Scientist: This site on a squalene/phytoene synthase family protein from Burkholderiaceae mixes greasy side chains with serines, arginines and aspartates, mostly on helices. How does an 88-residue minibinder cover the nonpolar parts while satisfying the polar ones?

The target is: MRDPARAFLLGPLLKGVSRSFYLTLRVLPAGMRDPVGLAYLLARAADTIADTPLIEPALRLRMLLTLRAHVNNDEYDRGPLREIVGQLAAQQQQSDERRLLESLEPALAILQQLGERDREAVRSIVSTLTRGMEFD

The starting binder is: MDTKKVSKLLALYGFVIAEHIDEYSEENGIPVEELIEELKEPYKNLVFSGLDEDEKEEVRREFREKLKGKSLEEAIEYLKREFKKLAQ

Backbone model:
């Protein structure tokens, strides 16, 4: 494989945070697998943030908006994102969810590797998902 | 990629898994409890994001008309063909 980080994120990590969804990806045409798999990883990360019970609602919202900003923009200062990871990863009981949060920067790098149309599709999904979480 | 069409097809796939959950569990070695949890939360959240209530009802109608009552194999083959149409 040419990119080990991409292969890990879209293979073993994705499998570890999903079961049927990983198998569902295998029935997709090859060109859809990476964007759809990446969308699922980012959606799982958003769900993890939204469902972290020890974090105040206002802080959860700020963290979700931070994730959305990094997904939707070419943000080069990853400090706020690393702070989210530092605060949340240690609170996860499951090692795969912890590994997912720790992999957010590499996931955003894969997003930049996608063709423009696929990248915008992933951005649209994550924006809509995080916007729904904001009001629920 | 047409995100709404992809989301609708993934939602249909989830309904197929739910309809055939025991067979799907046995064939793939995934406990039924884990399938239910995935379908209820992260899968549903992904595939229904961005669909309004009319679009969700359209997905439910398509499941009833095109997929319900098919075997697991037939339903998966239908969905494979539909995904191929999107990949042009």
């Amino acid at each position: 494989m040419r990119d080990p980080a991409r292969a890990f994120l879209l293979g073993p990590l994705l499998k570890g945070v999903s079961r049927s969804f990983y198998l569902t990806l295998r029935v997709l045409p090859a060109g859809m697998r990476d964007p759809v798999g990446l969308a699922y990883l980012l959606a799982r990360a958003a769900d993890t943030i939204a469902d972290t019970p020890l974090i105040e609602p206002a802080l959860r919202l700020r963290m979700l908006l931070t994730l959305r900003a990094h997904v939707n923009n070419d943000e080069y200062d990853r400090g706020p994102l690393r702070e989210i990871v530092g605060q949340l990863a240690a609170q996860q009981q499951q090692s795969d969810e912890r590994r997912l949060l720790e992999s957010l920067e590499p996931a955003l790098a894969i997003l930049q590797q996608l063709g423009e149309r696929d990248r915008e599709a992933v951005r649209s999904i994550v924006s809509t998902l995080t916007r729904g979480m904001e009001f629920d | 990629m047409d995100t709404k069409k992809v989301s609708k097809l993934l939602a249909l796939y989830g309904f197929v898994i739910a309809e055939h959950i025991d067979e799907y569990s046995e064939e793939n070695g995934i406990p039924v409890e884990e399938l239910i949890e995935e379908l209820k939360e992260p899968y549903k959240n992904l595939v229904f994001s961005g669909l309004d209530e009319d679009e969700k009802e359209e997905v439910r109608r398509e499941f009833r008309e095109k997929l319900k009552g098919k075997s697991l194999e037939e339903a998966i083959e239908y969905l494979k063909r539909e995904f191929k149409k999107l990949a042009q």

Colleague: We can judge each change against the working design, the best one so far. Every structure and binding outcome here is computed, not measured.

Scientist: Which way does F83->E in the binder shift affinity?

Colleague: Sharply downward, by prediction. F83, on helix 5, rests against target L28 and P29. Glutamate still reaches both and adds target V27, and contacts appear elsewhere, but a charge probably pays heavily to shed its water on this nonpolar patch.

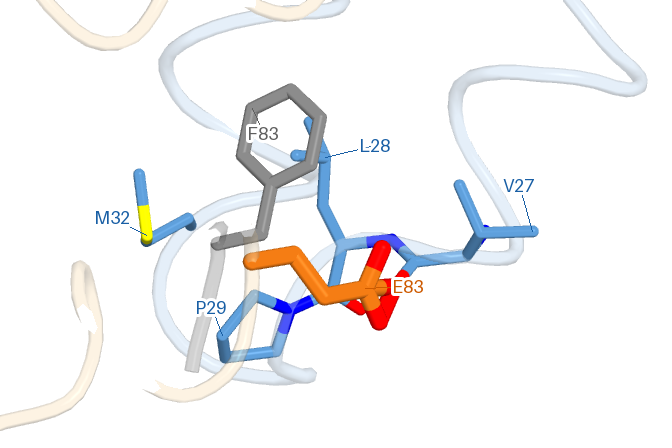
F83->E beside target V27, L28, P29 and M32, with the old side chain gray, the new one orange and target residues blue. In every panel, a dashed line is a polar contact in that particular model; the text follows the consensus of the predictions, so the two can differ.

Scientist: Does Y13->A make a stronger binder or a weaker one?

Colleague: A much weaker one, the model says. Y13 extends from helix 1 onto target T24 and V27, and with alanine the binder finds no reliable placement. A methyl group presumably cannot fill the ring's space.

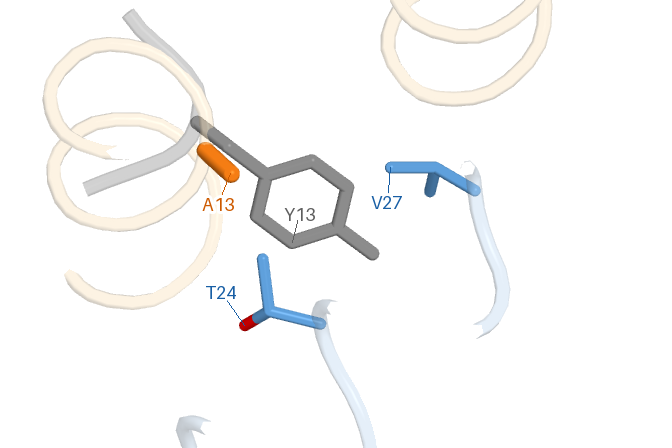
Y13->A with target T24 and V27.

Scientist: After E38->A, how well does it bind?

Colleague: Far less well, as modelled. E38, on helix 2, hydrogen-bonds to target S20 and the backbone of target R19, S20 and F21. Alanine's side chain can accept no hydrogen bonds, which may be why the docking becomes uncertain.

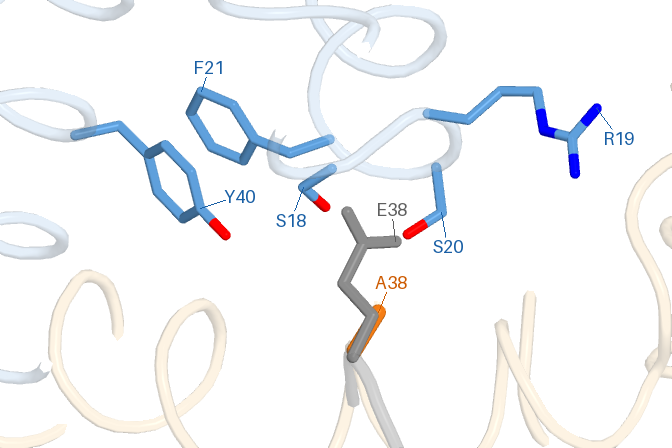
E38->A with target S18, R19, S20 and F21.

Scientist: Is I30->S/E38->Q/K84->Y a gain or a loss?

Colleague: A large predicted loss, with no trustworthy pose. Serine shortens a loop residue that lies against target R19, glutamine removes the charge at 38, and tyrosine replaces a lysine that only grazes target P29. Their effects cannot be separated.

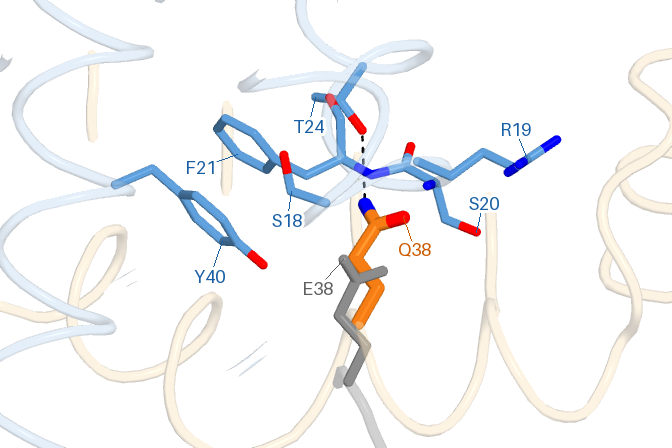
E38->Q with target S18, R19, S20 and F21.

Scientist: With Y24->D/G50->L/F83->I, does the binder become less sticky?

Colleague: Yes, it is expected to be far less sticky, and its position is unresolved. It gives up the rings lying on target S20 and on target L28 and P29, while adding bulk where G50 skims target T128. Lost packing or crowding could be responsible.

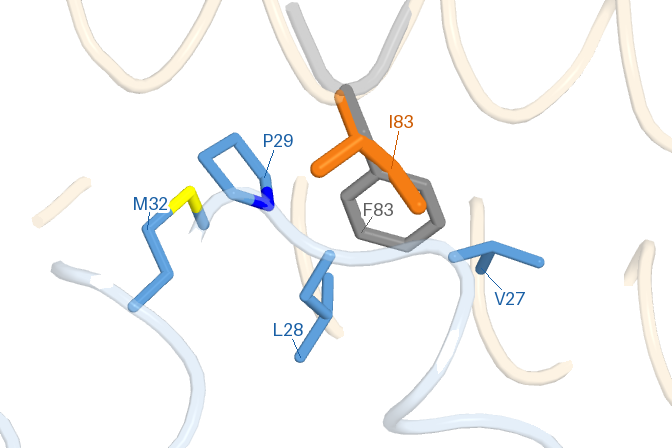
F83->I with target V27, L28, P29 and M32.

Scientist: After I30->R/E34->D/E38->I, does it bind more or less avidly?

Colleague: Much less avidly in the prediction, which yields no dependable complex. All three act around target R19: arginine brings a like charge, aspartate shortens its salt-bridge partner E34, and isoleucine cannot make E38's hydrogen bonds. Any of these could hurt.

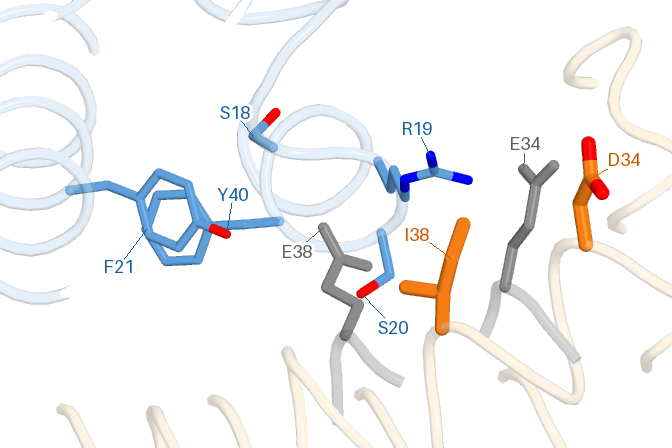
E34->D/E38->I with target S18, R19, S20 and F21.

Scientist: Where does I30->Y alone send affinity?

Colleague: Downward, in the model. Isoleucine leans on target R19; tyrosine keeps that contact, hydrogen-bonds to the same residue's backbone and reaches target S20 and L23. These richer contacts do not explain the decline.

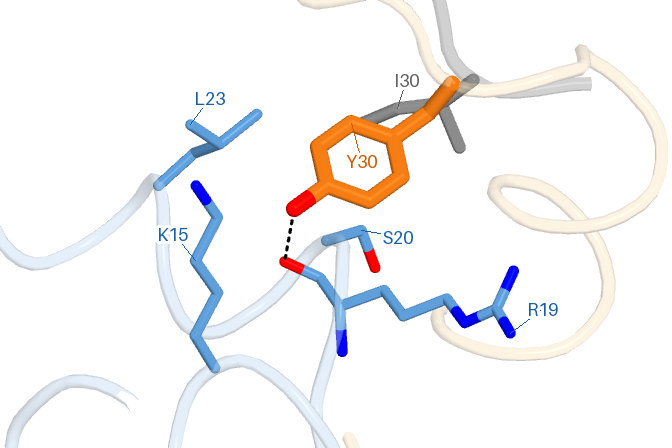
I30->Y with target R19, S20 and L23.

Scientist: Is Y24->Q/E34->Q/Y43->L stronger or weaker than the working design?

Colleague: It is predicted to be far weaker, without a settled binding mode. The rings against target S20 and F21 go, along with the charge that pairs with target R19. No single change can take the blame.

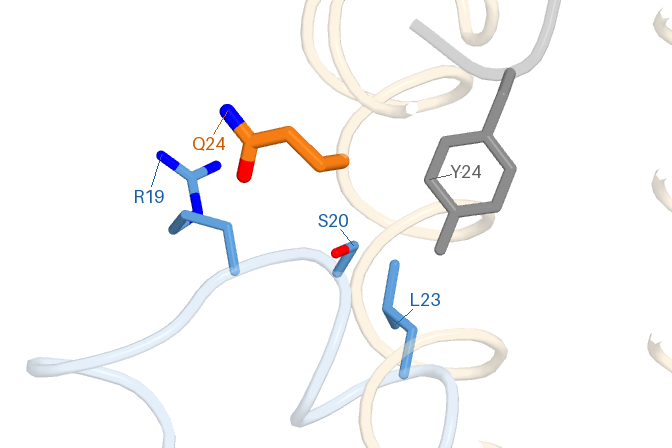
Y24->Q, with the variant laid onto the earlier pose, near target R19, S20 and L23.

Scientist: How does binding fare after F83->W?

Colleague: It comes out worse in the calculation. Tryptophan keeps target L28 but trades P29 for M32. Binder L10 gains target F21, while binder P42 leaves target Y40 and R44. I infer that the larger ring shifts the fit, so being nonpolar is not enough here.

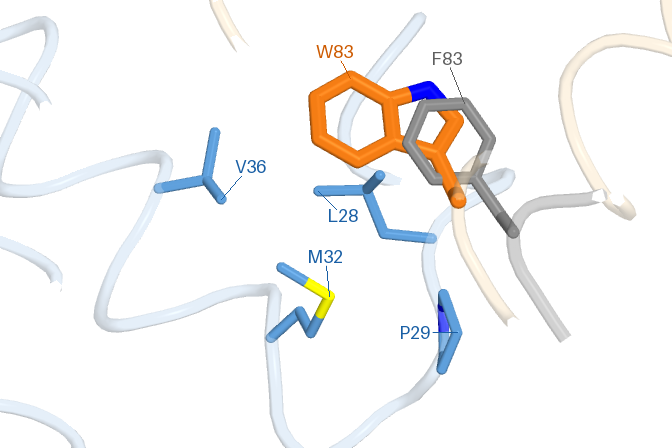
F83->W with target L28, P29, M32 and V36.

Scientist: Would you call M1->R/Y43->L/L86->V a gain or a loss?

Colleague: A heavy computed loss, with no convincing arrangement of the pair. M1 lies on target P35 and V36, Y43 on target F21, and L86 on target M32. Charging the first and shrinking the others plausibly weakens nonpolar packing, though their shares are unknown.

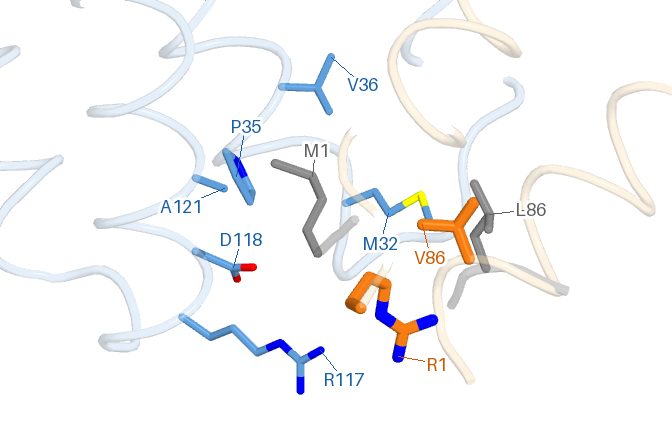
M1->R/L86->V, with the variant laid onto the earlier pose, near target M32, P35 and V36.

Scientist: Does K80->E make it less sticky?

Colleague: No, it is modelled as stickier, and becomes the working design. On helix 5, lysine lies against target V27, which glutamate only brushes. Binder T3 gains a hydrogen bond to target S124 and M1 meets target M32, while P42 and L46 lose some packing. The benefit may be indirect, since the local contact does not account for it.

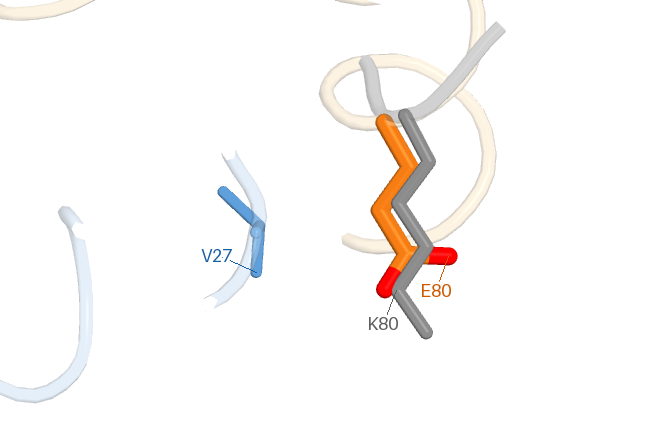
K80->E with target V27.

Scientist: With that carried forward, is binding more or less avid after I17->N?

Colleague: Far less avid, the prediction suggests, and the pose is in doubt. I17 hardly reaches target S20, so direct contact explains little. Perhaps this nonpolar residue supports the packing of helix 1, a job for which asparagine is poorly suited.

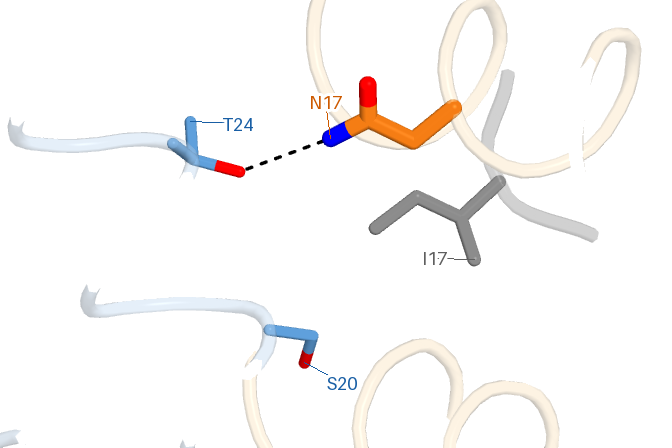
I17->N with target S20 and T24.

Scientist: In which direction does E38->Y/E55->Y/F83->Y move affinity?

Colleague: Steeply downward, as computed, leaving no credible docking. Tyrosines displace both the carboxylate bonded to target R19 and S20 and the helix 4 salt bridge to target R131. A hydroxyl also arrives near target V27 and L28. The earlier alanine result makes position 38 a suspect, but nothing is isolated here.

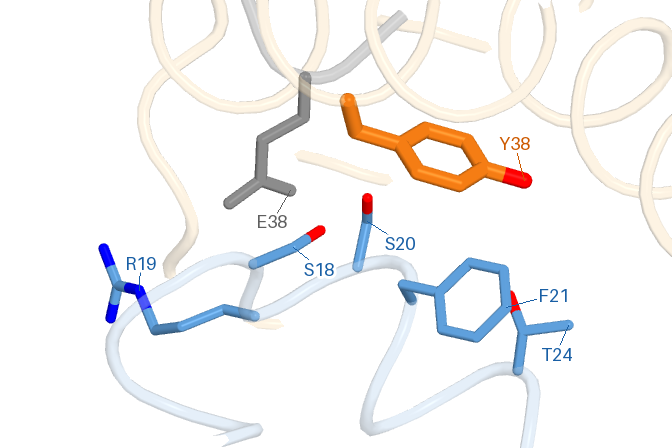
E38->Y, with the variant laid onto the earlier pose, near target S18, R19, S20 and F21.

Scientist: Which describes E41->N/Y43->H/L46->I, stronger or weaker?

Colleague: Much stronger by prediction, so all three enter the working design. Binder E41 sits near the like charge of target D47, whereas asparagine is neutral and makes no lasting contact. Y43 by now has no steady partner, but histidine hydrogen-bonds to target D47 and lies against D51. On helix 3, isoleucine retains target Y40 and A43, exchanging L129 for R44 and D47.

The group seems to suit this acidic patch better, even though binder E38 loses its bonds to the target backbone. No member can be credited alone.

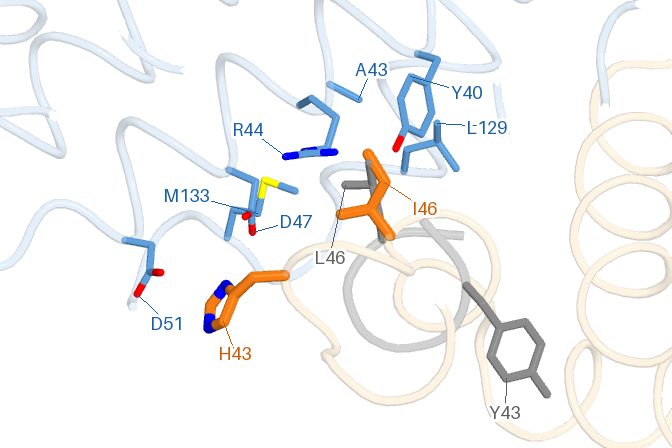
Y43->H/L46->I with target Y40, A43, R44, D47 and D51.

Scientist: From there, how well does Y13->F/H43->Y/K44->V bind?

Colleague: Less well, according to the model. Phenylalanine preserves the contacts with target T24 and V27, and valine replaces a lysine only fleetingly near target Y40 and R44. Tyrosine at 43 leaves target D47 and D51 for F21 and a hydrogen bond to T24, while binder I46 loses target Y40 and A43. Leaving the acidic patch is a plausible cause, though not an isolated one.

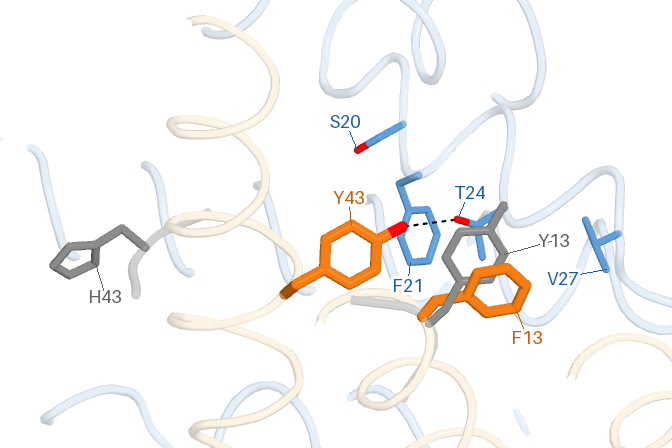
Y13->F/H43->Y, with the old binder laid onto the new pose, near target F21, T24 and V27.

Scientist: And is T3->V/I76->N/E80->A a gain or a loss?

Colleague: A predicted loss. On helix 1, valine keeps target S124 and I125, but loses A121 and the hydrogen bond to S124. Position 76 stays marginal to target V27, and alanine only skims that valine, which E80 now rests against. The missing hydroxyl may matter, but so may the other changes. Binder E38 regains its backbone bonds, as in the previous design, again without rescuing the outcome.

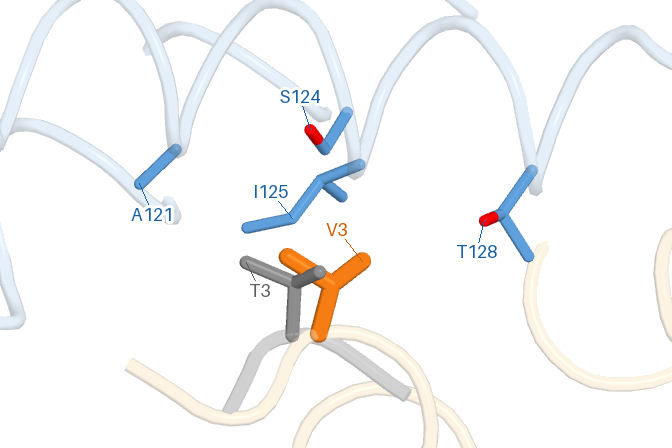
T3->V with target A121, S124 and I125.

Scientist: Which design is best overall?

Colleague: The one carrying E41->N/Y43->H/L46->I/K80->E. It is predicted to bind far better than the start, with a confidently modelled interface.

Its sequence is: MDTKKVSKLLALYGFVIAEHIDEYSEENGIPVEELIEELKNPHKNIVFSGLDEDEKEEVRREFREKLKGKSLEEAIEYLEREFKKLAQ

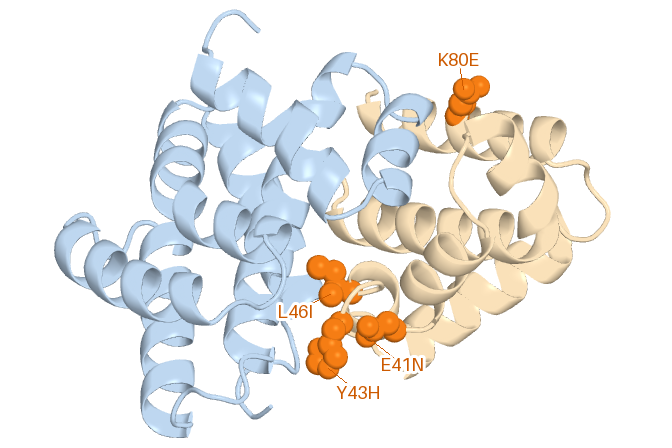
The final complex, with the target pale blue, the binder pale orange and side chains that differ from the start as orange spheres.

Scientist: So what does this target want from a binder?

Colleague: The predictions favor aromatic rings at binder 13 and 83, against target T24, V27 and L28, with phenylalanine preferred to tryptophan or glutamate at 83. They favor glutamate at 38, hydrogen-bonding to target S18 and S20, isoleucine at 17 and 30, and glutamate over lysine at 80.

Near target D47 and D51, they favor neutral N41, hydrogen-bonding H43 and nonpolar I46 as a set. The best model also pairs binder E34 with target R19, binder D52 and E55 with target R131, and the hydroxyl of T3 with target S124, though none is tested alone.

They argue against stripping the side chains at 13 or 38, putting asparagine at 17 or a charge at 83, and enlarging 30 or 83 merely to reach more of the target.